# Substitutions in a minibinder against a Planctomycetota acyl-CoA thioesterase

The target is an acyl-CoA thioesterase from Planctomycetota.

Target sequence: MAHTHSLEIRVRYHETDQMGRFYNARVLEWFEAGRTELLRDRGMSYAQIEQRGILLPMTESHVLFQNPARYDDALRLNTAVTFAGKARLRFDVTIEHLDAIPVARGHTIHAIVDPAGKPVRPPTWVRQLIEPAGDGN

Starting minibinder: MRREVTLERDGVRVTATFTSDPGDEPEIVIDKLDRRLYPRFNTRFVLHGPPPSFPGTEAELRALAERVAAR

A model of the two together, with the target as the first chain:
Amino acid sequence: MAHTHSLEIRVRYHETDQMGRFYNARVLEWFEAGRTELLRDRGMSYAQIEQRGILLPMTESHVLFQNPARYDDALRLNTAVTFAGKARLRFDVTIEHLDAIPVARGHTIHAIVDPAGKPVRPPTWVRQLIEPAGDGN
Amino acid sequence: MRREVTLERDGVRVTATFTSDPGDEPEIVIDKLDRRLYPRFNTRFVLHGPPPSFPGTEAELRALAERVAAR
């Protein structure tokens, strides 16, 4: 059972188009914020992961837009991480209004590589960062 | 309808393609090649859904591609 990290964000004025809707590239930035904060909450920033010799380049991002969000809306961003095979990670993301109306959903796929870009089997500390600690629910 | 833009600058190439045909859901596919990182890990973005915020002009599609390239 995967743990979901939850992040509350508010749509800022400069994040919307001239009709007050969010700019669709902003969802990509929100996905990034979600996965960054999920990893930090589990104990390591992206910078700390990189300092230990693991890079997580994104190879795919898939976004389904569902309903609009507008200036000053409060949204809940939910992110979960799992392994996608032996050397990749998958982050699943949902974005919804606080009343649960869906705004967007999607996922990202990341390779687990060394600094030369070569895929590597995740070391134990990476596996511990990604996998639940047992009875967490 | 189909619009496409390609940007290439500072070792990054981005091609963004918007399609919106009658009866089909609009879609943007963006392919980013960043030679400053590691070229074999091209990034593909697929965005689709009802069209509340999709670019309606070439200029808007270019602005989206520029935001992706700057990241």

All structures here are computed models, so every effect on binding is a prediction rather than a measurement.

## R40Y

Binder loop residue Arg40 hydrogen-bonds to the backbone of target Gly117. Replacing it with tyrosine leaves predicted affinity about the same. Tyr40 finds no lasting partner, so the bond seems dispensable. The starting design remains the parent.

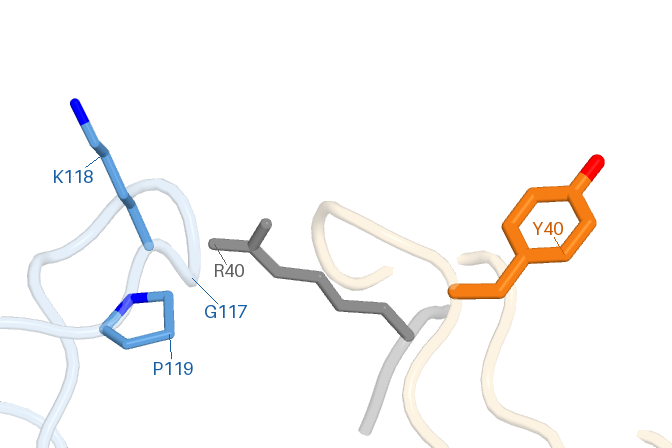
R40Y near target Gly117, Lys118 and Pro119, with the old side chain gray, the new one orange and target residues blue. Here and below, any dashes link polar atoms that lie close in one sampled model; the text follows the consensus of the predictions, so the two can differ.

## S53T + R67F + R71L

In the binder, Ser53 makes a backbone hydrogen bond to target Asn24. Helical Arg67 lies against target Ala25, near Arg26, and terminal Arg71 pairs with target Glu32, near Arg35.

This mutant comes out ahead in the prediction and becomes the parent. Thr53 keeps the bond and adds target Phe65, Phe67 covers target Ala25, Arg26 and Glu29, and Leu71 grazes target Leu28. Less charge repulsion and more buried surface may outweigh the lost salt bridge, though no substitution can be credited alone.

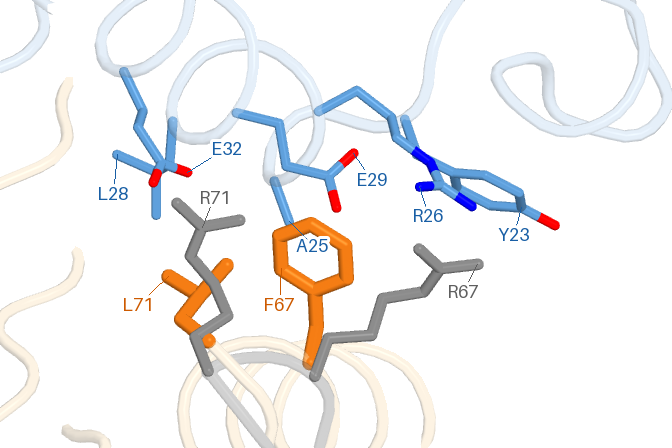
R67F + R71L beside target Ala25, Arg26, Leu28, Glu29 and Glu32.

## N42P

Asn42, just before the binder's fourth strand, only brushes target Met58 and Thr59. Proline here is expected to help, and is carried forward. It touches no more than asparagine did, but binder Tyr38 now reaches target Pro57. Proline restricts the backbone, so it plausibly holds the loop in a useful shape.

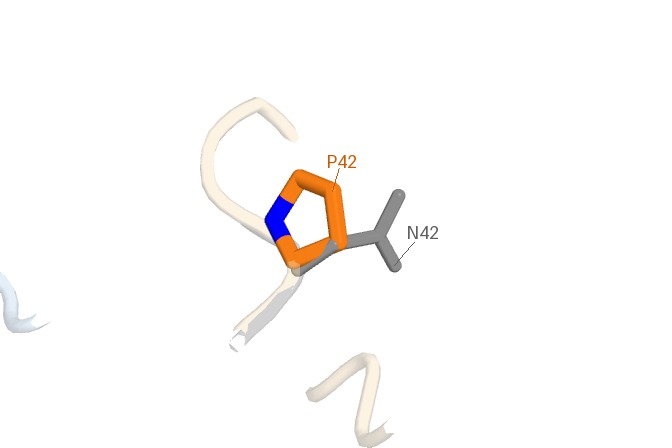
N42P, with no target residue near enough to draw.

## R35E

The binder's Arg35 sits in a loop with no persistent target contact. Reversing its charge makes little difference to the prediction, and the parent stays. Glu35 is equally detached, which probably explains the indifference.

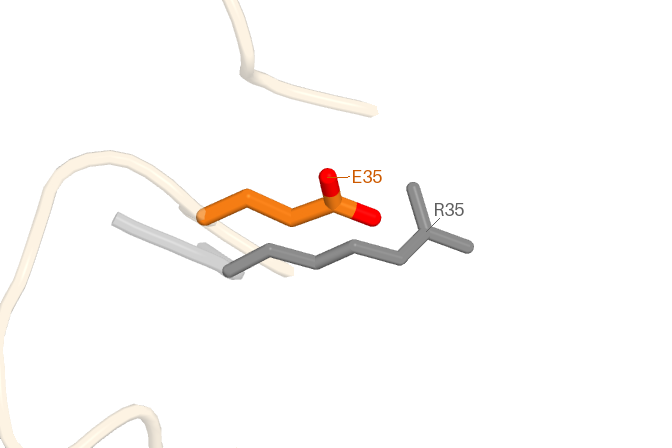
R35E, with no target residue within drawing range.

## E25P + P42S + F67P

Binder Glu25 skims target Leu64, Pro42 skims target Met58 and Thr59, and Phe67 rests on target Ala25 and Glu29. Predicted affinity decreases sharply. Pro67 retains only Ala25, and binder Tyr38 leaves target Pro57. Putting proline into a helix while removing it from the loop could unsettle both regions.

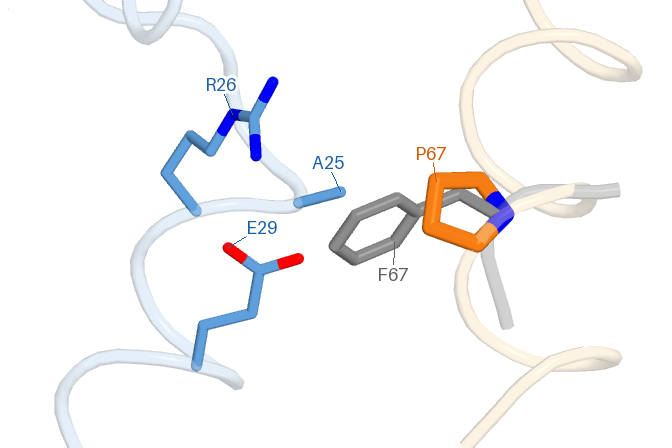
F67P opposite target Ala25, Arg26 and Glu29.

## F41L + T43S + H48L + G49L

Binder Phe41 fills a patch spanning target Pro57, Thr59, Ala111, Val113 and Gly117, while Thr43 bonds to the target's Met58 backbone. His48 pairs with the target strand and touches its Leu64; Gly49 is only just in contact.

The combination is expected to hurt badly. Leu41 disengages, and Ser43 bonds to Thr59 instead. Leu48 keeps the pairing, but Leu49 meets target Phe65 as binder Thr53 and Phe54 lose it. Disruption at both ends of the strand may be responsible.

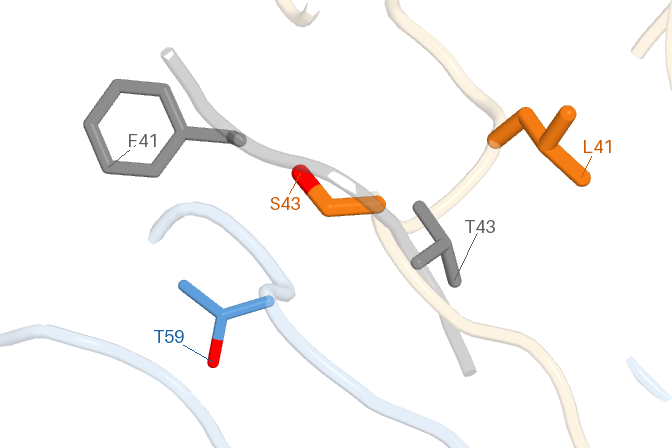
F41L + T43S near target Thr59, with the old binder laid onto the new pose.

## F45L + F54L + A63S

The binder's Phe45 nestles against target Leu28, Met58 and Ser61, Phe54 meets target Asn24 and Phe65, and Ala63 grazes target Tyr23. This mutant falls behind in the prediction. Leu45 keeps the same neighbors, Leu54 loses Asn24, and Ser63 makes no stable contact. The leucines probably fill these spaces less completely than the rings did.

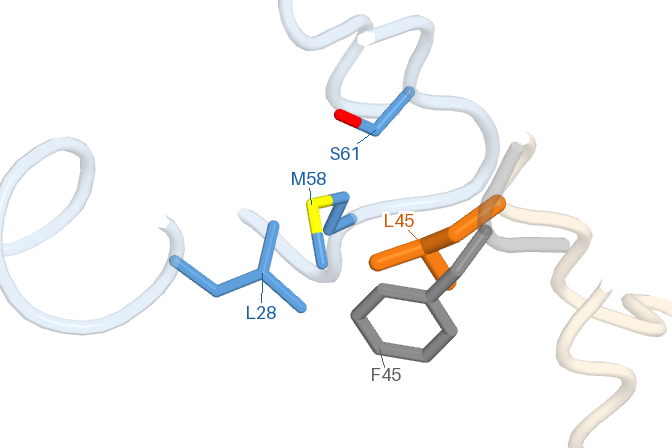
F45L among target Leu28, Met58 and Ser61.

## Y38F + F41I + F45Y + H48R

Binder Tyr38 leans on target Pro57, and Phe41 occupies its broad patch. On the strand, Phe45 faces target Leu28, Met58 and Ser61, and His48 touches target Leu64.

Predicted affinity increases, making this the new parent. Phe38 adds target Leu55, Ile41 keeps only Pro57, Tyr45 holds the same neighbors, and Arg48 preserves the backbone pairing without touching Leu64. With so much contact surrendered, the contacts do not readily explain the gain, though the broad Phe41 patch appears optional.

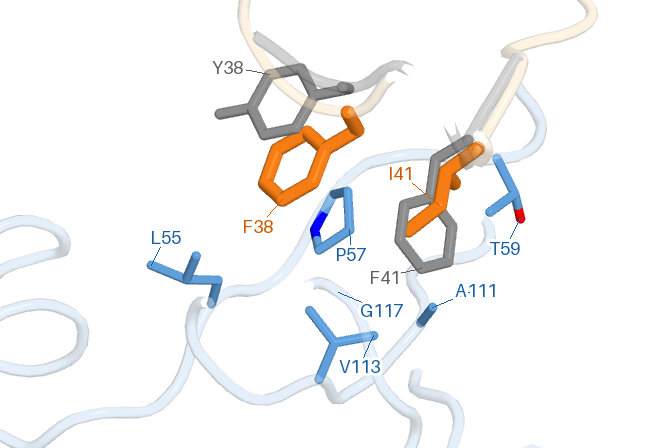
Y38F + F41I with target Leu55, Pro57, Thr59, Ala111, Val113 and Gly117.

## R44E + L47Q + L64E

Binder Arg44 pairs through its backbone with target Thr59 and Ser61. Leu47 lies against target Val63 and Phe65, and binder Leu64 against target Ala25.

The mutant comes out far behind in the prediction, and cannot be placed reliably on the target. Burying polar groups in place of both leucines would be costly, and Glu44 might repel target Glu60, but these remain guesses.

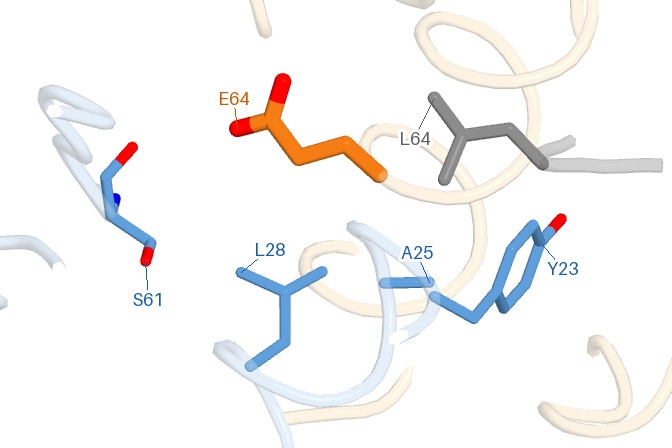
L64E laid onto the parent's pose, near target Tyr23, Ala25, Leu28 and Ser61.

## R48Y

Binder Arg48 makes backbone hydrogen bonds with target Val63 and Phe65. Tyrosine is expected to hurt. It keeps those bonds and adds target Leu64, while binder Phe54 loses target Asn24. Covering Leu64 is apparently not enough; arginine's charge or flexibility may matter, though the contacts do not show how.

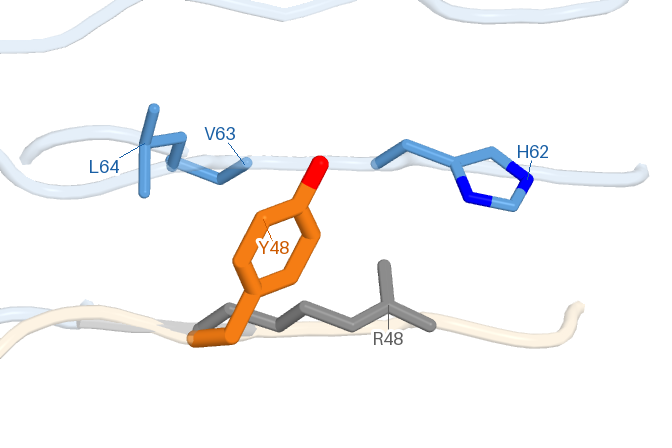
R48Y alongside target His62, Val63 and Leu64.

## R48H + P52E + F67A

Here the binder changes at strand-paired Arg48, at Pro52, which brushes target Arg21, and at Phe67, which covers target Ala25, Arg26 and Glu29. Predicted affinity decreases. His48 stays paired, Glu52 forms no salt bridge, and Ala67 scarcely reaches Ala25. Losing the ring is a likely cost, and losing Arg48 may add to it.

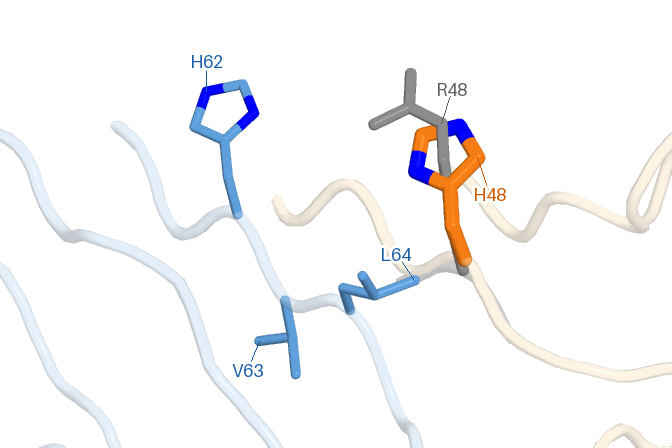
R48H alongside target His62, Val63 and Leu64.

## R44L + L47M + L64K + L71N

Binder Arg44 pairs with the target strand, while the binder's leucines contact target Val63 and Phe65 (Leu47), Ala25 (Leu64) and Leu28 (Leu71).

The prediction puts this mutant behind the parent. Leu44 stays paired, Met47 trades Val63 for Leu28, Lys64 hydrogen-bonds to target Asn24, and Asn71 disengages. The new bond probably cannot repay the lost nonpolar contact.

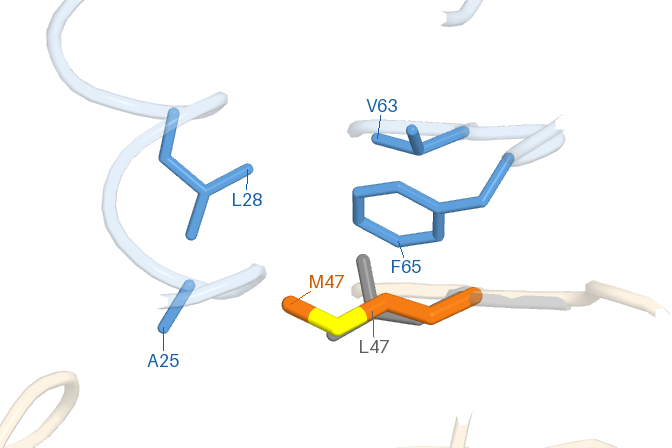
L47M among target Ala25, Leu28, Val63 and Phe65.

## I41P + R44M + Y45H

Binder Ile41 touches target Pro57, Arg44 pairs with target Thr59 and Ser61, and Tyr45 sits against target Leu28, Met58 and Ser61.

These substitutions are expected to hurt. Met44 gains target Glu60 and His45 bonds to Ser61, but His45 gives up Met58. Pro41 and binder Phe38 both leave Pro57, and binder Thr43 loses its hydrogen bond, suggesting that the approach to the strand has loosened.

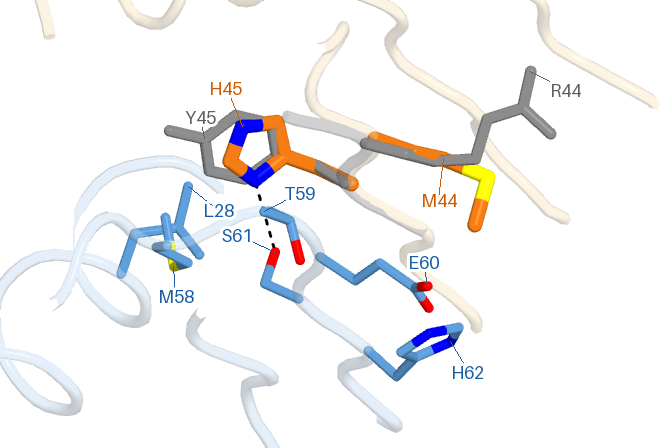
R44M + Y45H with target Leu28, Met58, Thr59, Glu60 and Ser61.

## P42V + Y45W + F54Y + F67I

Binder Pro42 lightly contacts target Met58 and Thr59. The binder's rings meet target Leu28, Met58 and Ser61 (Tyr45), Asn24 and Phe65 (Phe54), and Ala25, Arg26 and Glu29 (Phe67).

Predicted affinity decreases steeply. Trp45 and Tyr54 keep their partners, and Ile67 exchanges Arg26 for target Tyr23, so the contacts explain little. Crowding by tryptophan or loss of proline's rigidity could contribute.

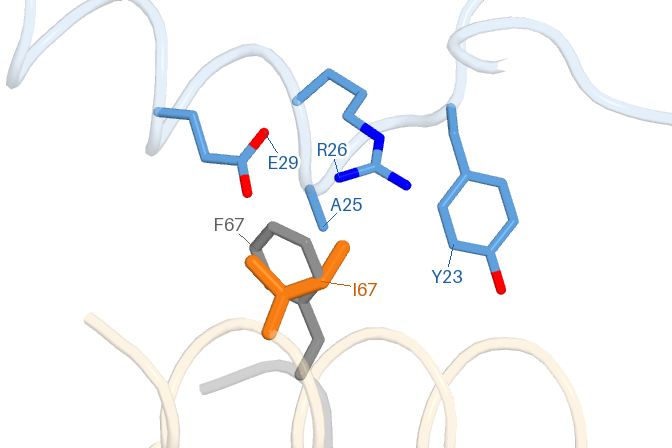
F67I facing target Tyr23, Ala25, Arg26 and Glu29.

## L64M

Leu64 on the binder helix rests against target Ala25. With methionine, the prediction is essentially level, and the parent is retained. Met64 keeps that contact, suggesting that either nonpolar side chain will serve.

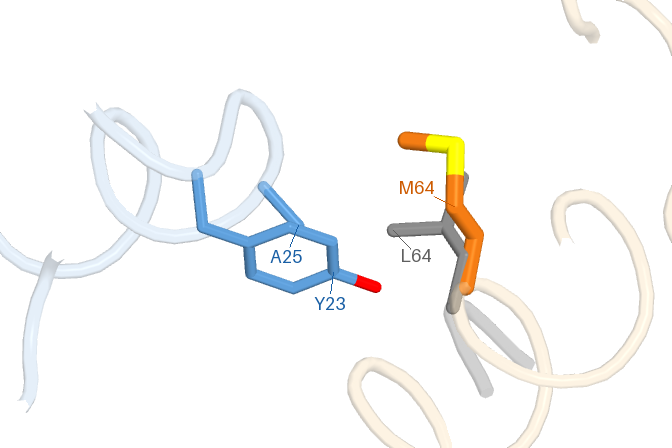
L64M near target Tyr23 and Ala25.

## V46M + L47Y + T53G

Binder Val46 pairs with target Ser61 and Val63 and touches His62. Leu47 meets target Val63 and Phe65, and Thr53 engages target Asn24 and Phe65.

This mutant lands far behind in the prediction, with no trustworthy bound arrangement. Tyrosine may be too bulky at 47, while losing strand-favoring valine and adding flexible glycine could compound the problem.

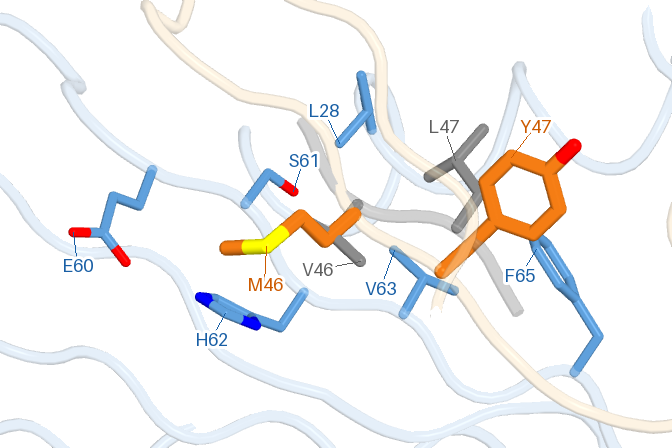
V46M + L47Y with target Leu28, Ser61, His62, Val63 and Phe65.

## The final design and what the target favors

The best design carries Y38F + F41I + N42P + F45Y + H48R + S53T + R67F + R71L. It comes out far ahead of the start in the prediction, with a confidently modeled interface.

Final sequence: MRREVTLERDGVRVTATFTSDPGDEPEIVIDKLDRRLFPRIPTRYVLRGPPPTFPGTEAELRALAEFVAAL

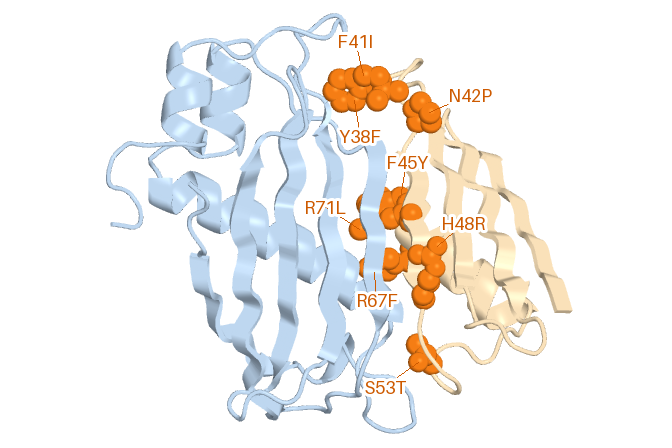
The final complex, with the target pale blue, the binder pale orange and side chains changed from the start as orange spheres.

The predictions favor a binder strand whose residues 44, 46 and 48 pair backbone to backbone with the target between Thr59 and Phe65. Along it, they favor Thr43 at the target's Met58 backbone, tyrosine or phenylalanine at 45, Val46, Leu47 against target Val63 and Phe65, and Arg48.

Before the strand, the preferred binder loop has Pro42, with nonpolar Phe38 and Ile41 on target Pro57. After it, Thr53 and Phe54 engage target Asn24 and Phe65. The target helix around Ala25 and Leu28 appears to want nonpolar cover from the binder: leucine or methionine at 64, phenylalanine at 67 and leucine at 71.

The predictions argue against tyrosine at binder position 48 and, less certainly because these were tried only in combinations, against polar residues at 47 or 64, smaller or helix-breaking residues at 67, and extra bulk at 45 or 47.